Side-chain edits in a minibinder against Salinisphaera L-asparaginase

The target is L-asparaginase from Salinisphaera.

Target sequence: MKATESVDRSPFNVVLLATGGTIEKSYDPHSGQLSLAVPVIEGLLESLDMPDVSVRIERLMAKDSLDITDADRQAIVYAAQAVLEQGRVDALVITHGTDTLAETAVALHVALGSPGVPVVITGAMRPYRVAASDAAQNIAQALMAARLLAPGVHAVMHGRAIDAERVVKDYERLTLTARA

Starting binder sequence: SDIRRRAKNLAELYKDYDPDAYRMAERIADSDNDELIDRFVATAEEEYETGSGKLLAELKRLGRQV

A model of the two together, with the target as the first chain:
Amino acid sequence: MKATESVDRSPFNVVLLATGGTIEKSYDPHSGQLSLAVPVIEGLLESLDMPDVSVRIERLMAKDSLDITDADRQAIVYAAQAVLEQGRVDALVITHGTDTLAETAVALHVALGSPGVPVVITGAMRPYRVAASDAAQNIAQALMAARLLAPGVHAVMHGRAIDAERVVKDYERLTLTARA
Amino acid sequence: SDIRRRAKNLAELYKDYDPDAYRMAERIADSDNDELIDRFVATAEEEYETGSGKLLAELKRLGRQV
Repeated sequence: MKATESVDRSPFNVVLLATGGTIEKSYDPHSGQLSLAVPVIEGLLESLDMPDVSVRIERLMAKDSLDITDADRQAIVYAAQAVLEQGRVDALVITHGTDTLAETAVALHVALGSPGVPVVITGAMRPYRVAASDAAQNIAQALMAARLLAPGVHAVMHGRAIDAERVVKDYERLTLTARA
Repeated sequence: SDIRRRAKNLAELYKDYDPDAYRMAERIADSDNDELIDRFVATAEEEYETGSGKLLAELKRLGRQV
């Protein structure tokens, strides 16, 4: 007789496209090896309390952004297009090393045109597993920004959302800023 | 050596975060003083695993010895 008093809401569905970068740097004290292959992003997401957000991780590559070639950047663009063409996501988040993040942001902006949902690219200056890392902060901010920003490509880090065409890395302040 | 390799890998974790600390750690890793390298690696591994907050002060102390 009576309609339910509450409605289960569909989650906010995000695909996180992982490409490596400082977020995923990991040190293994047994071997003394530095690697980007440890599943850092999964642990980070498990530490976040975001009950209405569903994140599916797609691991495309695990590279320092200085090692990303033009072909790698095109693979990132192609993967983003494929995710968006499926039409089953509310936003796309891309984790990327910060040194060439701006180049990838511009490539996404140009290739995606008017994507219909927010596309957020982010990274970190300190690995997730290092004390006082900005990685969890930046991922949480990227996920929140993805719910609030207009469709289009944005860089989000350190409390700022910057249009893809304007983002640059400030090597003295160790952050992302907007060029004039 | 293995300890020198570990020191260089640990220093790399801080490269984008604190370039001055990174440079100090590399000087220690390249030194001929194995005891200093051992102490840097021990402190850096502790900082990495627990967030001890001791690494920068130890780097400054050890850096004065190289």

All structures and effects described here come from computational prediction rather than measurement, and real binding may differ.

The first variant carries Leu10→Met/Asp16→Leu, both in the binder's first helix. Leu10 rests against target Tyr27, while Asp16 hydrogen-bonds to target Thr22 and lies near the like charge of target Asp99. Introduced into the binder, the pair gives a predicted affinity that is severely compromised. No reliable binding mode emerges, and the starting design remains the baseline. Losing the hydrogen bond may outweigh any relief of charge repulsion, but the more flexible methionine could also be responsible.

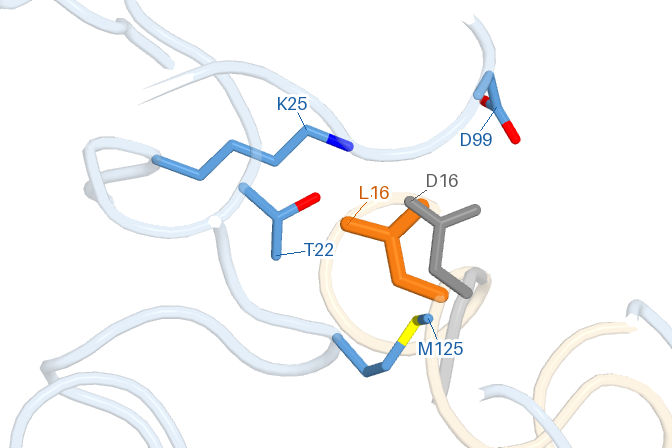
Asp16→Leu is overlaid on the baseline pose near target Thr22, Lys25, Asp99 and Met125, with the old side chain gray, the new one orange and target residues blue. Dashes in these pictures mark polar contacts in a single prediction; a bond that most other predictions lack is treated as absent in the text.

Arg6→Glu/Tyr48→Glu alters the first and third helices. Binder Arg6 hydrogen-bonds to target Tyr27 and the backbone of Pro29 and His30, while binder Tyr48 bonds to the backbone of target Tyr27 and packs against Tyr27, Arg129 and Val130. The variant shows greatly reduced predicted binding and cannot be placed on the target with confidence. Glutamate can neither donate arginine's hydrogen bonds nor supply tyrosine's ring, so either edit could undo the contacts around target Tyr27.

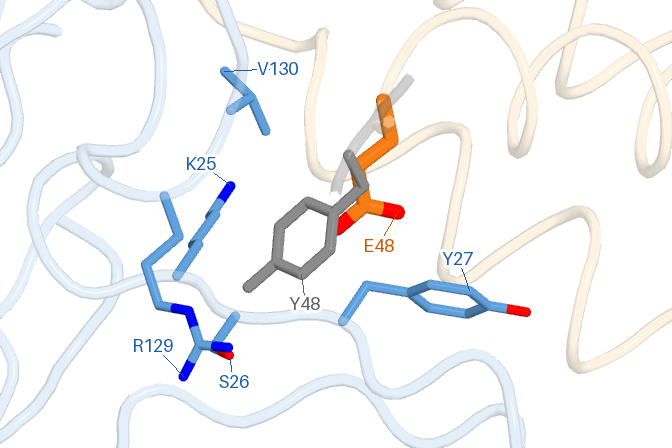
Tyr48→Glu is shown with target Lys25, Ser26, Tyr27, Arg129 and Val130.

In Tyr17→Ser/Gly53→Asn, the tyrosine at the end of the first helix leans on target Arg126, and the loop glycine has no stable target contact. Swapping in the pair is expected to leave a much stronger binder, and it becomes the baseline. Ser17 forms a backbone-to-backbone hydrogen bond with target Met125, hydrogen-bonds to target Arg126 and packs against both. That arginine also gains packing from binder Tyr14 and a salt bridge with binder Asp18, whereas Asn53 only grazes it. The small serine probably lets the helix end settle against the target loop, although the two edits are not tested separately.

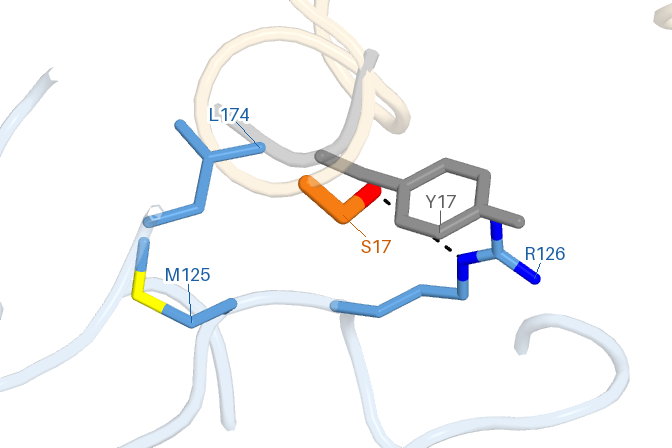
Tyr17→Ser is shown with target Met125, Arg126 and Leu174.

Leu13→Ile/Asp18→Tyr changes a first-helix leucine nestled among target Lys25, Tyr27, Leu34, Pro127 and Val130, and the loop aspartate paired with target Arg126. These edits give a computed affinity below that of the baseline. Ile13 retains only target Tyr27, Leu34 and Pro127, and Tyr18 trades the salt bridge for packing on target Leu174. Binder Tyr14 also loses its packing. A new salt bridge from binder Lys15 to target Asp67 apparently does not make up for the looser fit of the β-branched isoleucine and the lost charge pair.

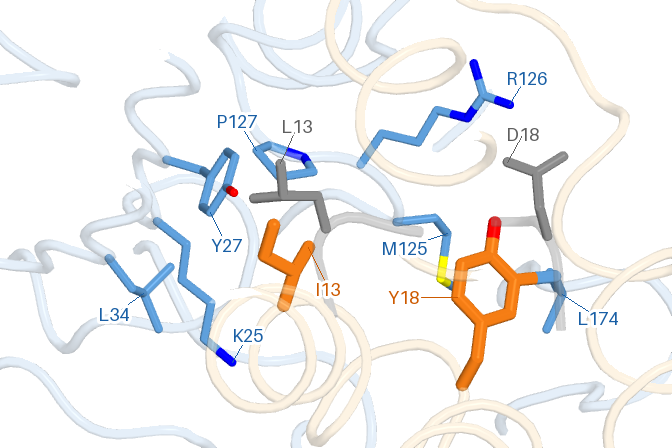
Leu13→Ile/Asp18→Tyr is shown with target residues including Tyr27, Leu34, Arg126, Pro127 and Leu174.

Asn9→Phe/Glu45→Tyr replaces two polar neighbors of target Tyr27. Asn9, in the first helix, also touches target Leu34 and hydrogen-bonds to the backbone of target Gly32, while Glu45 bonds to the tyrosine from the third helix. The variant shows far weaker modelled binding, with no dependable pose. Two added rings may crowd target Tyr27 while disrupting the hydrogen bonds around it.

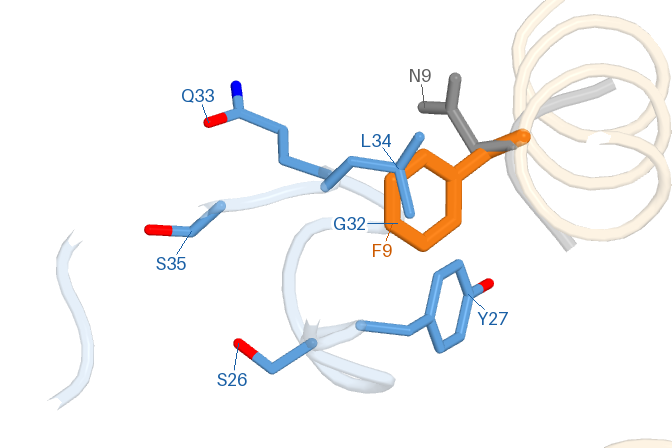
Asn9→Phe is overlaid on the baseline pose among target residues including Tyr27, Gly32 and Leu34.

Asp16→Tyr/Ser17→Phe edits the end of the first helix. In the baseline, Asp16 bonds to target Thr22, touches Met125 and forms a salt bridge with Lys169, and Ser17 bonds to target Met125 and Arg126. Swapping in both rings is predicted to leave a weaker binder. Tyr16 merely brushes target Leu174, while Phe17 lies against target Met125, Arg126, Pro127 and Val130. At the other end of the helix, binder Arg5 and Arg6 lose hydrogen bonds to the target backbone. The added nonpolar contact seems a poor exchange for the polar bonds.

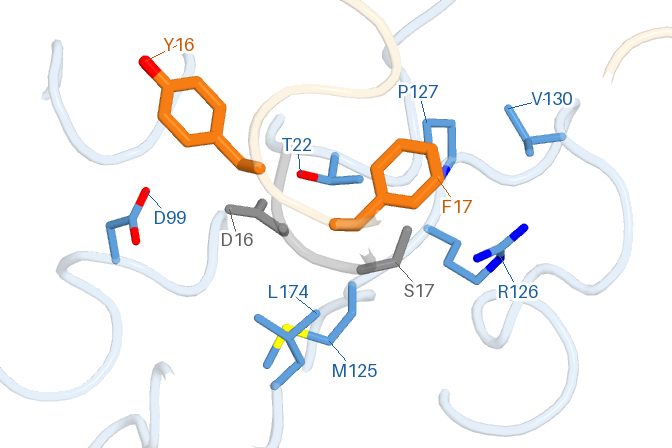
Asp16→Tyr/Ser17→Phe is shown with target residues including Thr22, Met125, Arg126, Val130 and Leu174.

Leu10→Met/Ser17→Trp replaces the leucine on target Tyr27 and the serine on target Met125 and Arg126. Introduced together, they give a sharply lower predicted affinity. Met10 still touches the tyrosine, and Trp17 keeps the backbone bond to target Met125, but the hydrogen bond to Arg126 disappears. Binder Leu13 loses target Pro127 and Val130, and binder Tyr14 loses Arg126, which suggests that the bulky indole props the helix away from this loop.

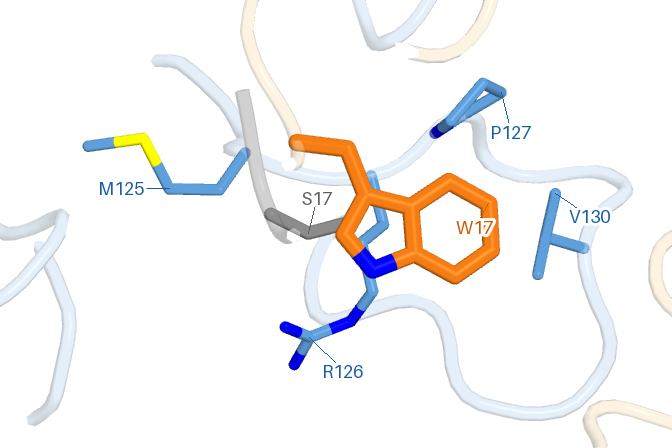
Ser17→Trp is shown with target Met125, Arg126, Pro127 and Val130.

Glu35→Asp/Lys60→Ala involves residues in the third and fourth helices, neither in steady contact with the target. The variant shows improved predicted binding and becomes the baseline, carrying Ser17 and Asn53 with it. Neither new residue engages the target, so the contacts do not explain the gain. An effect on the binder's own fold or overall charge is possible.

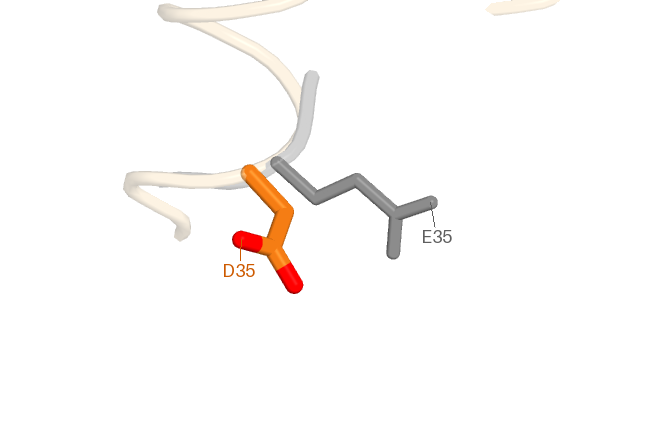
Glu35→Asp is shown, with no target residue near enough to draw.

Leu10→Phe/Ser17→Met enlarges both the side chain resting on target Tyr27 and the serine bonded to target Met125 and Arg126. Swapping them in is expected to leave a much weaker binder. The complex is too uncertain for contacts to be assigned. A plausible reading is that the extra bulk keeps the first helix from seating, at either position or both.

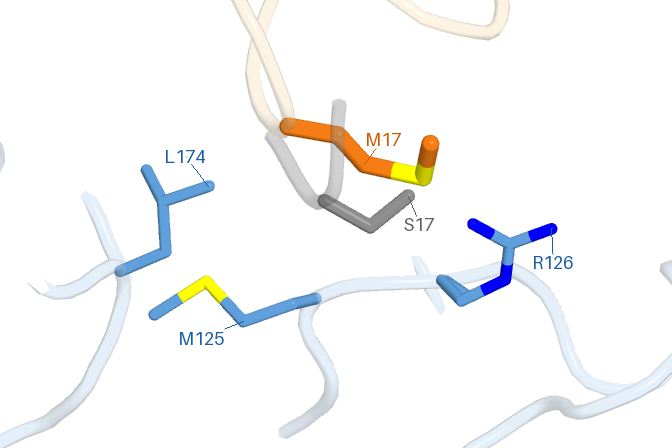
Ser17→Met is shown with target Met125, Arg126 and Leu174.

Leu10→Phe/Asp16→Thr combines the same edit beside target Tyr27 with replacement of the aspartate that links target Thr22 and Lys169. In the binder, this pair gives a modelled affinity that is heavily compromised. Phe10 stays on the tyrosine, but Thr16 keeps only the packing against target Met125. Binder Arg6 loses its hydrogen bond to target Tyr27, and binder Tyr48 loses target Val130. The neutral threonine cannot replace the salt bridge, and the phenylalanine may also unsettle its neighbors.

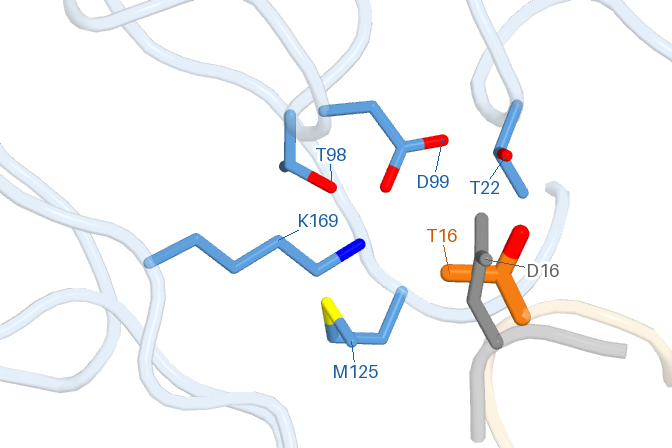
Asp16→Thr is shown with target Thr22, Thr98, Asp99, Met125 and Lys169.

Asn33→Arg/Gly63→Ser changes a loop residue and a fourth-helix residue, both without lasting target contacts. The variant shows greatly reduced computed binding. The new residues also stay off the target, yet the binder shifts. Its Lys15 pairs with target Asp67, its Asp16 approaches the like charge of target Asp64, its Arg6 loses the bond to target Tyr27, and its Leu13 loses target Lys25 and Val130. The shift may account for the loss, but the contacts do not reveal how these edits cause it.

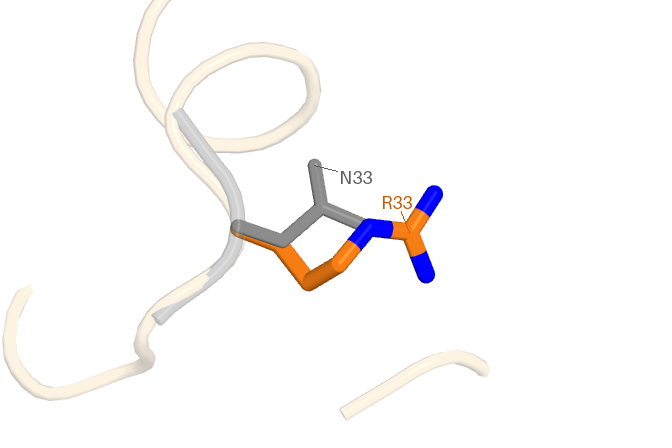
Asn33→Arg is shown with the baseline binder overlaid on the new pose and no target residue within drawing range.

In Arg6→Leu/Pro19→Trp, the arginine hydrogen-bonds to target Tyr27, Pro29 and His30, and the proline at the start of the second helix touches target Leu174. Swapping in these residues is predicted to leave a far weaker binder, for which no convincing pose is found. Leucine, like glutamate earlier, has no side-chain donor for the target backbone, which is consistent with a need for Arg6. The large tryptophan could also disturb the turn into the second helix.

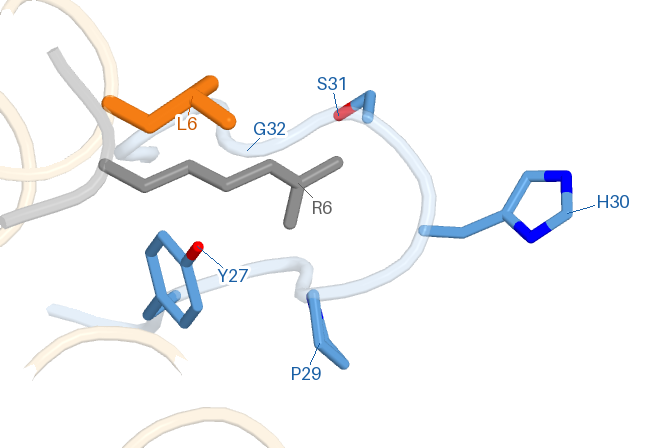
Arg6→Leu is shown with target Tyr27, Pro29, His30, Ser31 and Gly32.

Leu13→Phe/Asp16→Gly alters the leucine that spans target Tyr27, Leu34, Pro127 and Val130 and the aspartate held by target Thr22 and Lys169. Together the edits give a much lower predicted affinity. Phe13 keeps all the leucine's partners and adds target Ser26, while the Gly16 backbone bonds to target Thr98 and Lys169. However, the salt bridge is gone, binder Ser17 loses its hydrogen bonds to target Met125 and Arg126, and binder Tyr14 leaves that arginine. The larger ring or the flexible glycine probably moves the helix end out of position.

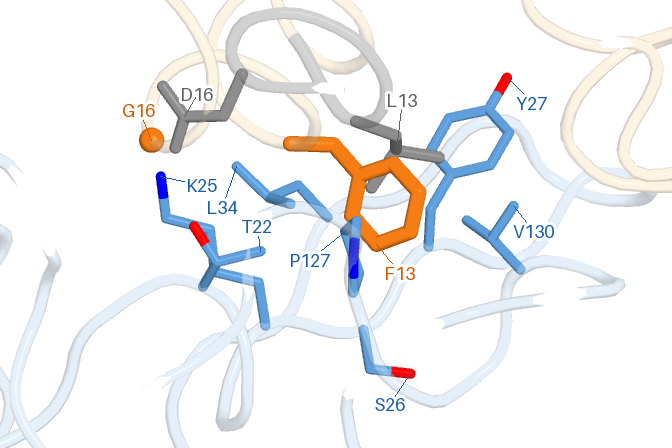
Leu13→Phe/Asp16→Gly is shown with target residues including Thr22, Ser26, Tyr27, Leu34 and Pro127.

Tyr14→Trp/Ser17→Asp replaces the first-helix tyrosine lying on target Arg126 and Val130, along with the serine bonded to target Met125 and Arg126. The variant shows strongly reduced binding in the prediction. Trp14 has no persistent target contact. Asp17 does not pair with the arginine, as its charge might suggest, and instead bonds to target Thr22 and Lys169. Binder Glu12 also loses its salt bridge with target Lys25. The new aspartate appears to take over the partners of binder Asp16, drawing the helix out of register.

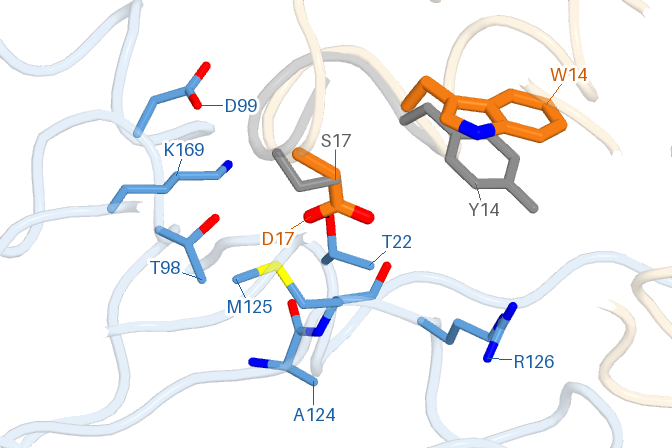
Tyr14→Trp/Ser17→Asp is shown with the baseline binder overlaid on the new pose, near target residues including Thr22, Met125, Arg126 and Lys169.

Asp2→Lys/Leu10→Glu changes a first-helix aspartate that only skims target Ser31 and the leucine on target Tyr27. Introduced into the binder, the pair gives an expected affinity that is severely compromised, and no well-defined complex results. Placing a carboxylate in a nonpolar contact is the likelier cause, given the cost of stripping away its water, although the charge reversal at binder position 2 may contribute.

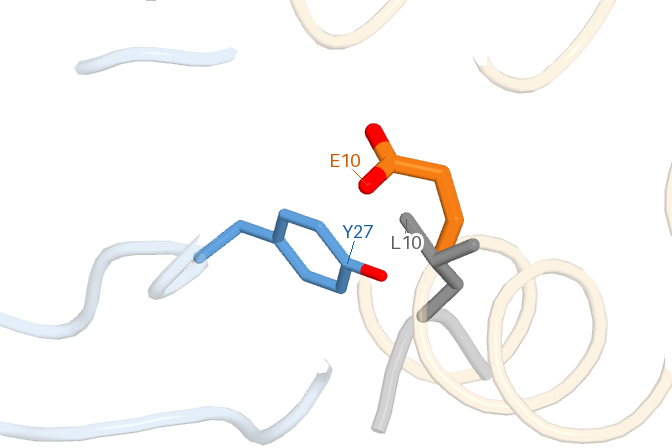
Leu10→Glu is shown with target Tyr27.

Asp16→Gly/Ser17→Phe replaces the adjacent residues that bond to target Thr22, Lys169, Met125 and Arg126. Swapping in the pair is predicted to leave a much weaker binder. Gly16 offers only a backbone hydrogen bond to target Lys169, and Phe17 lies against target Met125 and Leu174. Binder Tyr14 and Asp18 both release target Arg126, and binder Leu13 loses target Val130. This again suggests that the network around the arginine depends on short polar side chains at the helix end.

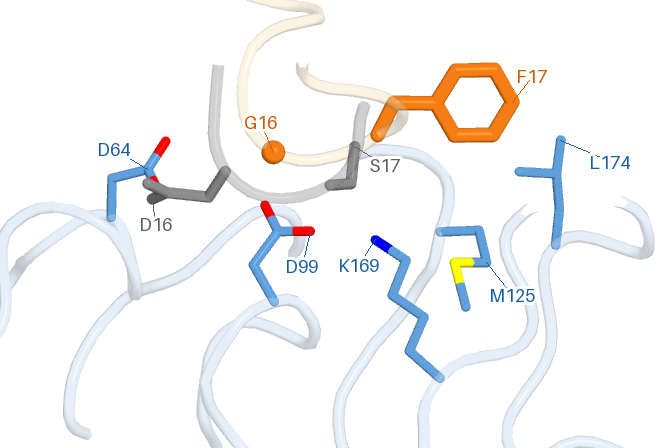
Asp16→Gly/Ser17→Phe is shown with the baseline binder overlaid on the new pose, near target Asp64, Asp99, Met125, Lys169 and Leu174.

The best design overall carries Tyr17→Ser/Glu35→Asp/Gly53→Asn/Lys60→Ala. It is predicted to bind far better than the starting design, and its interface is modelled with confidence.

Final binder sequence: SDIRRRAKNLAELYKDSDPDAYRMAERIADSDNDDLIDRFVATAEEEYETGSNKLLAELARLGRQV

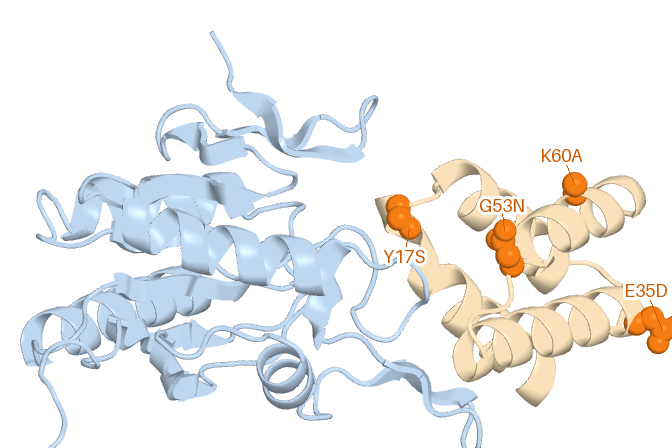
The whole final complex is shown with the target pale blue, the binder pale orange and the side chains that differ from the start as orange spheres.

The predictions favor a binder whose first helix joins two patches of the target. At one, target Tyr27 is surrounded by binder Arg6, Asn9, Leu10, Glu45 and Tyr48, while binder Arg5, Arg6 and Asn9 hydrogen-bond to the target backbone from Pro29 to Gly32. This patch appears to suit hydrogen-bond donors at binder positions 5, 6 and 9, leucine at 10, a hydrogen-bonding side chain at 45 and tyrosine at 48. Binder Glu12 pairs with target Lys25, and binder Leu13 bridges to the second patch, which runs from target Met125 to Val130. There the favored binder has a small polar serine at 17, tyrosine at 14 and aspartate at 18 gathered around target Arg126, with aspartate at 16 reaching target Thr22 and Lys169 despite the nearby Asp99.

The predictions disfavor variants with bulk or negative charge at binder position 17, without Asp16 or Arg6, or with replacements for Leu10 and Leu13, and more generally those that trade polar bonds for larger nonpolar side chains. Edits away from the interface can move predicted binding in either direction. Because every variant pairs two edits, these preferences for individual positions remain inferences.